User: The site on this S23 ribosomal protein is a largely helical surface where hydrophobic side chains lie among charged ones. How can a binder cover the greasy parts without stranding charges away from water? The starting point is a 69-residue minibinder.

Target: MAYTYGFEKLKVWQNSIALVKTIYCCTRNFPNEEKFGITSQIRRSSLSVPTNISEGVSRKTPKDQAHFTTIAYSSLTETLNLLIIAKELSLMNEDDYARCRKQVEEVSFLLNNLRKSQQP

Starting binder: SAVDEGLDALKELAKNGGDFDDFMRLMFERFVEIRAADDDDKDDADPDSPAAIFFNAAFALLDDWYDSQ

Advisor: It has to match both shape and polarity. Every structure and binding outcome here comes from computational prediction, not measurement. Each mutant is made from and compared with the template, the best design so far, which is initially the starting binder.

User: Does the F28Y, D63I mutant retain less predicted affinity than the template?

Advisor: Yes, it is predicted to retain far less. In the template, Phe28 on helix 2 lies against target Phe7, Trp13, Ile17, Pro50 and Thr51, while Asp63 on helix 3 hydrogen-bonds to target Tyr24 and pairs with Arg43. The mutant cannot be placed reliably, so crowding by the added hydroxyl and loss of polar contacts are only possible causes.

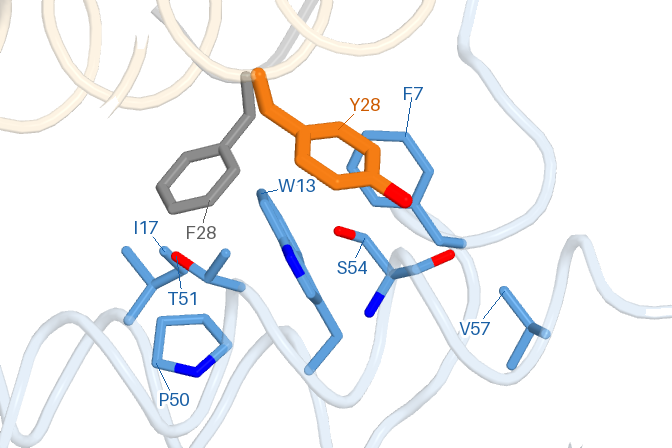
F28Y is overlaid on the template's pose, with the old side chain gray, the new one orange, and target residues including Phe7, Trp13 and Ile17 blue. In every panel, a dashed line is a polar contact in that particular model; the text follows the consensus of the predictions, so the two can differ.

User: Is V32I better, worse or the same for predicted binding?

Advisor: About the same. Binder Val32, on helix 2, touches target Tyr5 and Phe7, whereas isoleucine touches Ser54 instead, apparently an even trade.

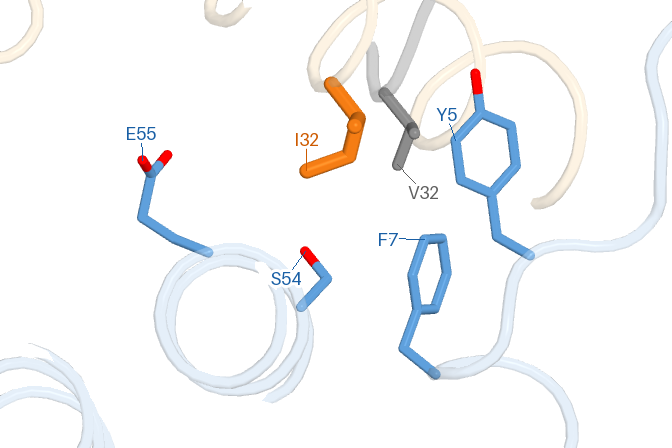
V32I is shown with target Tyr5, Phe7 and Ser54.

User: How does D41L with Y66R look for binding?

Advisor: Poor; predicted binding deteriorates. The binder's loop gains a contact from Leu41 to target Phe68. On helix 3, however, Arg66 gives up tyrosine's packing against target Tyr24 and its hydrogen bonds, and puts a positive charge beside target Arg28. Repulsion may contribute, though the whole pose shifts and neither mutation is tested alone.

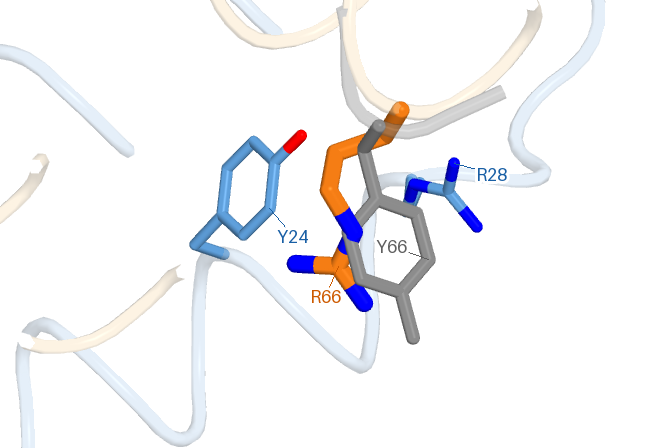
Y66R is shown with target Tyr24 and Arg28, the old binder overlaid on the new pose.

User: Does V32E with D41E weaken or strengthen the grip?

Advisor: Neither, the modelled grip is essentially unchanged. Binder Glu32 keeps valine's contacts with target Tyr5 and Phe7, perhaps through its methylene groups. Binder residue 41, previously without a steady partner, gains a backbone hydrogen bond to target Arg59.

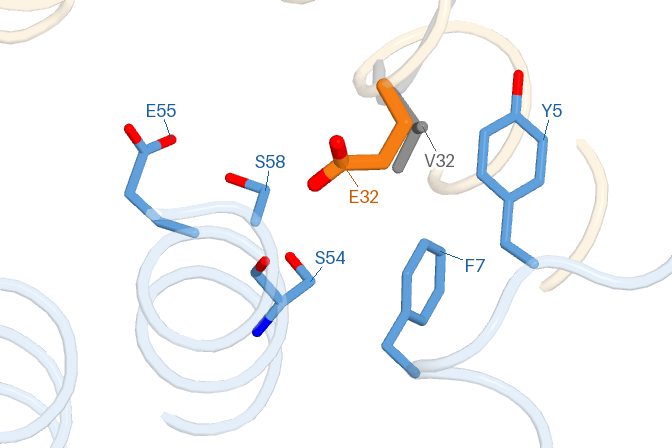
V32E is shown with target Tyr5, Phe7 and Glu55.

User: Does the D44L, D67G mutant retain less affinity?

Advisor: Yes, its computed affinity is lower. In the binder's loop, residue 44 leaves target Arg59 and Phe68 for Thr51. On helix 3, Gly67 loses aspartate's salt bridge to target Arg43, and binder Tyr66 stops resting on target Arg28. Glycine may also loosen the helix, but either mutation could be responsible.

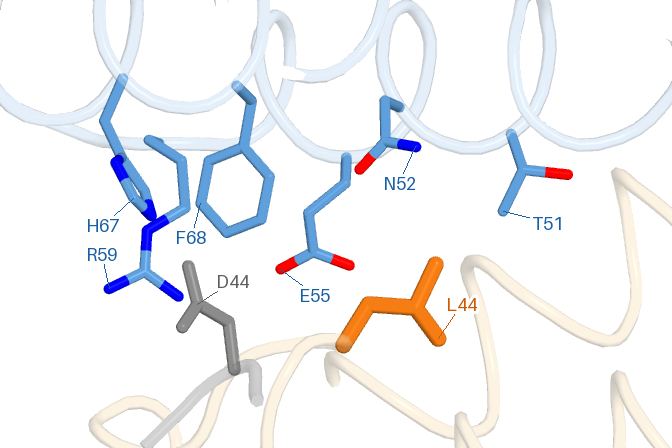
D44L is shown with target Thr51, Arg59 and Phe68.

User: Is D21N with L62Y better, worse or the same?

Advisor: Worse, by prediction. On binder helix 2, Asn21 turns a salt bridge with target Lys21 into a hydrogen bond. On helix 3, Tyr62 meets target Tyr24 as leucine does. Lost charge pairing or added bulk could explain the decline.

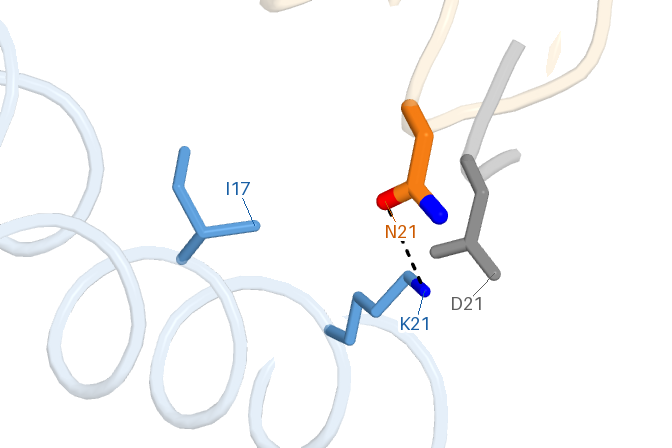
D21N is shown with target Ile17 and Lys21.

User: How does F31Y look?

Advisor: Unremarkable, with predicted binding about unchanged. This helix 2 ring stays against target Thr51 and adds a hydrogen bond to Glu55, which may only repay the cost of taking those polar groups from water.

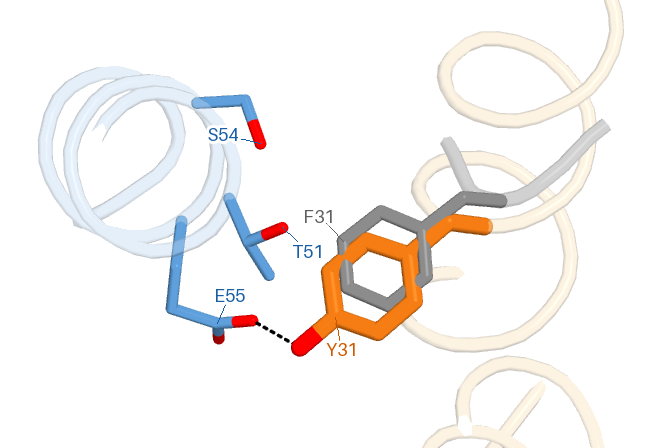
F31Y is shown with target Thr51, Ser54 and Glu55.

User: Does M27F weaken or strengthen the grip?

Advisor: It strengthens the predicted grip, and this mutant becomes the template. Binder Met27, on helix 2, rests on target Leu47, while phenylalanine only grazes Thr51. These contacts do not explain the gain.

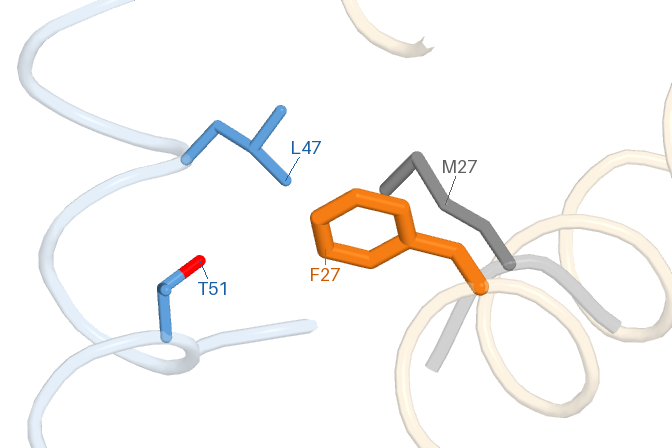
M27F is shown with target Leu47 and Thr51.

User: Does the R25M, E29R, Y66I mutant retain less affinity?

Advisor: Yes, it is expected to retain less. On binder helix 2, Met25 touches target Glu8 and Trp13 but loses the salt bridge to Glu8, while Arg29 forms one. Binder Ile66 still meets target Tyr24 and Arg28, without the backbone hydrogen bond to Arg28. The new bridge seems insufficient to offset the other changes.

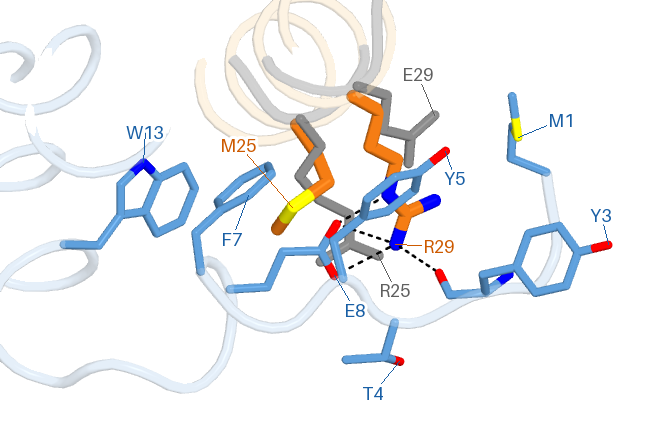
E29R and R25M are shown with target Tyr5, Glu8 and Trp13.

User: Is F55I better, worse or the same?

Advisor: About the same in the predictions. Binder Phe55, on helix 3, covers target Arg44, Leu47 and Thr51, whereas isoleucine just brushes Thr51. Repacking may compensate, since binder Leu62 now reaches target Leu47.

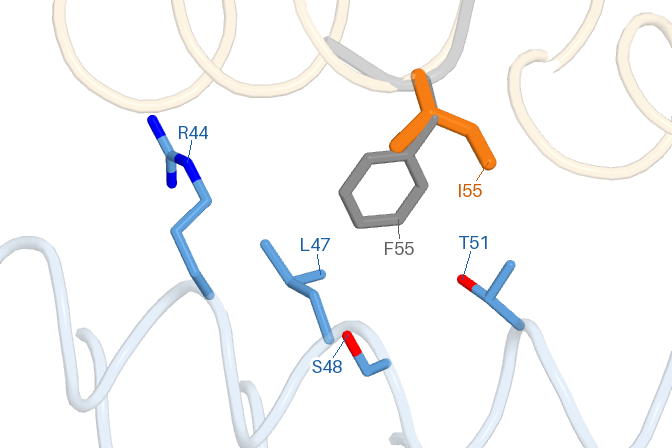
F55I is shown with target Arg44, Leu47 and Thr51.

User: How do D21W, Y66L and Q69D look together?

Advisor: Very poor; computed binding deteriorates sharply. Binder Trp21 trades the salt bridge with target Lys21 for contact with Gln14 and Ile17. Binder Leu66 keeps target Tyr24 but no longer packs against Arg28, although the binder's terminal Asp69 pairs with that arginine. Positions 21 and 66 both recur from earlier setbacks, suggesting that their original side chains matter.

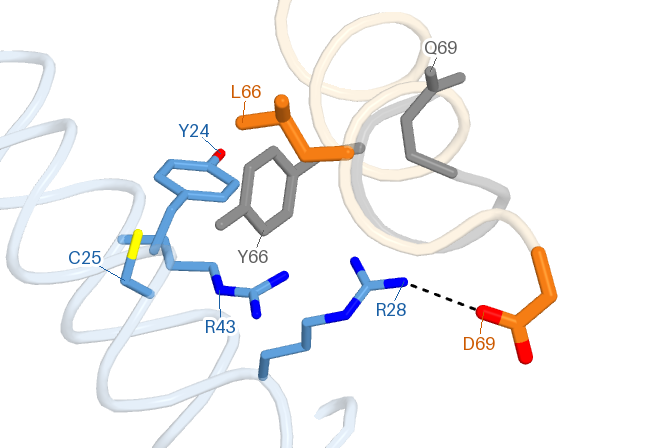
Y66L and Q69D are shown with target Tyr24, Cys25 and Arg28.

User: Does E29R alone weaken or strengthen the grip?

Advisor: Neither, the predicted grip holds steady. Binder Glu29 touches target Met1 and Tyr5. Arginine keeps Tyr5, hydrogen-bonds to the backbone of target Tyr3 and pairs with Glu8, links that may be worth little in competition with water. This points to R25M, Y66I or both as the cost in their triple mutant.

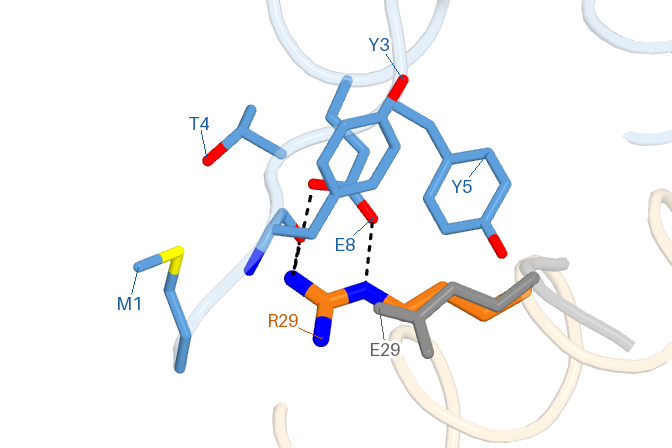
E29R is shown with target Tyr3, Tyr5 and Glu8.

User: Does the D40H, F59W mutant retain less affinity?

Advisor: Yes, far less, by prediction. Binder loop residue 40 has no steady partner in either form. On helix 3, Phe59 lies across target Arg43, Arg44 and Leu47, and tryptophan exchanges Arg43 for Ser40. A poor fit of the larger ring is the likelier cause, though it is not isolated.

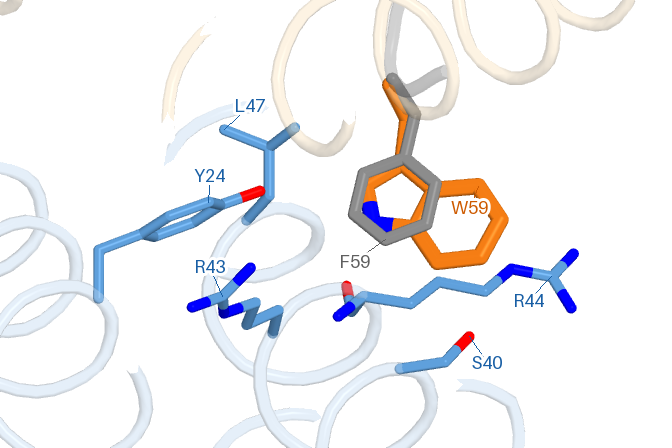
F59W is shown with target Ser40, Arg43, Arg44 and Leu47.

User: Is F28A with D63T better, worse or the same?

Advisor: Far better in predicted binding, so both join M27F in the template. Binder Ala28 keeps only target Phe7 and Trp13, while neighbouring binder Phe27 settles against target Leu47 and Thr51. Binder Thr63 retains the hydrogen bond to target Tyr24 without the salt bridge to Arg43. Less bulk at 28 may let the helix seat better, consistent with the tyrosine mutant's result, but the credit belongs to the pair.

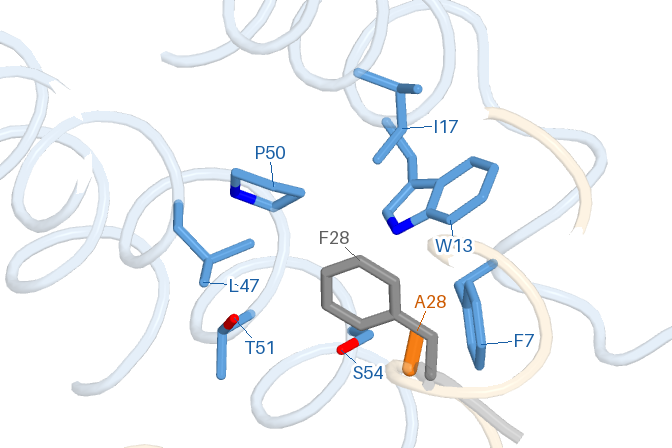
F28A is shown with target Phe7, Trp13, Leu47 and Thr51.

User: How does M24L with E29R look?

Advisor: Unremarkable, with modelled binding about level. On binder helix 2, Leu24 keeps target Ile17 and swaps Leu47 for Val20, one hydrophobic contact for another. Binder Arg29 again pairs with target Glu8.

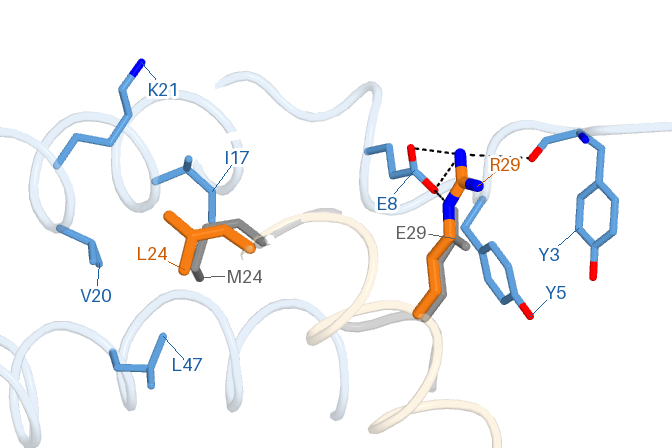
E29R and M24L are shown with target Glu8, Ile17, Val20 and Leu47.

User: Does E29R alone weaken or strengthen this template's grip?

Advisor: Neither, the computed grip is much the same. Binder Glu29 sits near the like charge of target Glu8, and arginine replaces that with a salt bridge. The contacts look more favorable and do not explain the lack of gain.

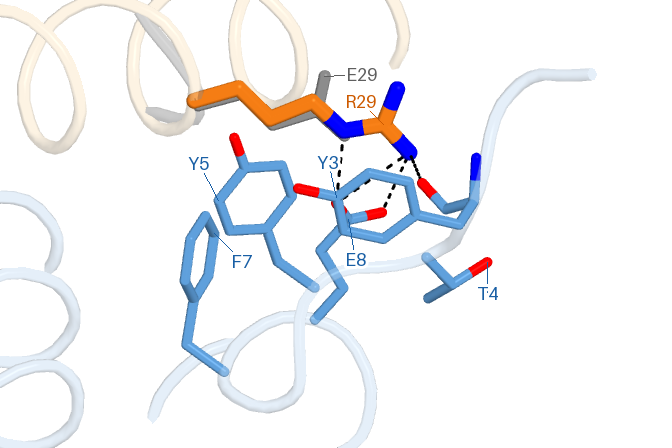
E29R is shown with target Tyr3, Tyr5 and Glu8.

User: Does the F59R, L62F mutant retain less affinity?

Advisor: Yes, its predicted affinity is far lower. Binder Arg59 keeps target Arg44 and Leu47 but loses Ser40 and Arg43, and binder Asn56 loses its hydrogen bond to target Arg44. Binder Phe62 scarcely reaches target Tyr24, which leucine packs against. Positive charge among the target's arginines and poorer packing could both contribute.

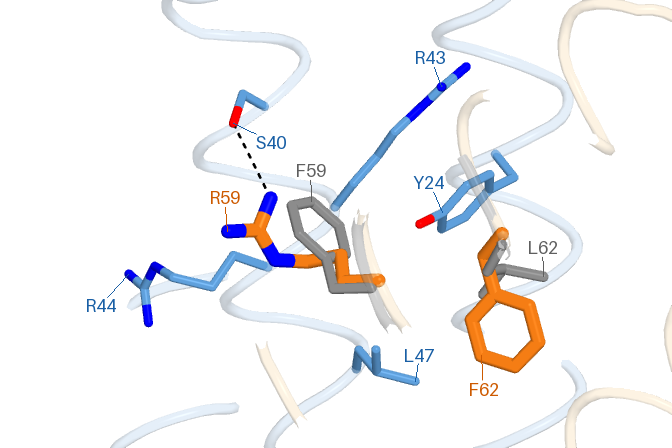
F59R and L62F are shown with target Tyr24, Arg43, Arg44 and Leu47.

User: Is the E29R, F31Y, D44P mutant better, worse or the same?

Advisor: Better, by prediction, and all three are carried forward. Binder Arg29 pairs with target Glu8, and binder Tyr31 stays on target Thr51. In the loop, Pro44 meets target Phe68, where the template's aspartate has no steady contact. Proline may supply a rigid nonpolar surface. E29R and F31Y each change little alone, the latter on an earlier template, but D44P is never isolated, so the gain may need the combination.

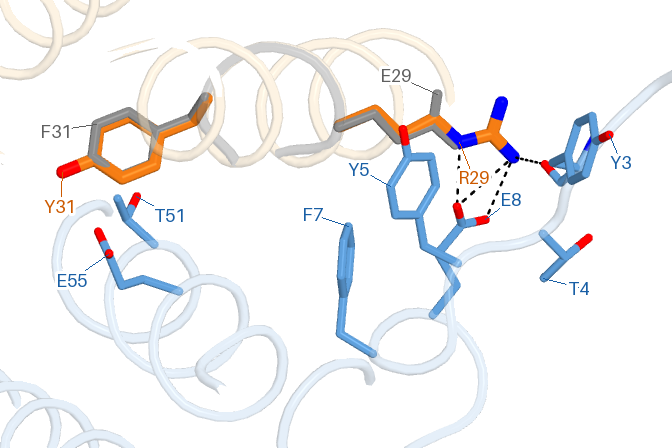
E29R and F31Y are shown with target Tyr5, Glu8, Thr51 and Glu55.

User: Which design is best overall?

Advisor: The one carrying M27F, F28A, E29R, F31Y, D44P and D63T. It is predicted to bind far better than the start, with a confidently modelled interface.

Final binder: SAVDEGLDALKELAKNGGDFDDFMRLFARRYVEIRAADDDDKDPADPDSPAAIFFNAAFALLTDWYDSQ

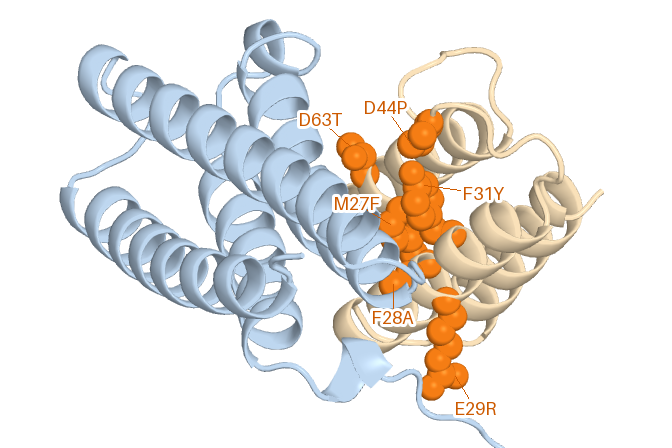
The final complex shows the target in pale blue and the binder in pale orange, with side chains that differ from the start as orange spheres.

User: What does this target want from a binder?

Advisor: The predictions favor a hydrophobic centre with carefully distributed bulk. Binder Phe27, Tyr31, Phe55 and Phe59 cover the area around target Leu47 and Thr51, while Phe20 and Met24 extend the binder's cover toward target Ile17 and Val20. A small alanine at binder position 28, facing target Phe7 and Trp13, is favored together with threonine at 63. Binder Leu62, Thr63 and Tyr66 gather around target Tyr24, and binder Pro44 meets target Phe68.

Around that centre they favor complementary charges: binder Asp21, Asp41 and Asp67 face target Lys21, Arg59 and Arg43, while binder Arg25 and Arg35 face target Glu8 and Glu55. An extra polar link does not guarantee a gain, and binder positions 24, 29, 31, 32 and 55 tolerate the substitutions tried.

They disfavor mutants that put tyrosine at binder position 28, tryptophan or arginine at 59, or an aromatic ring at 62, and those that replace Tyr66, Asp21, Arg25 or Asp67. Each of these warnings rests on combined mutations, so the blame on any single position remains an inference.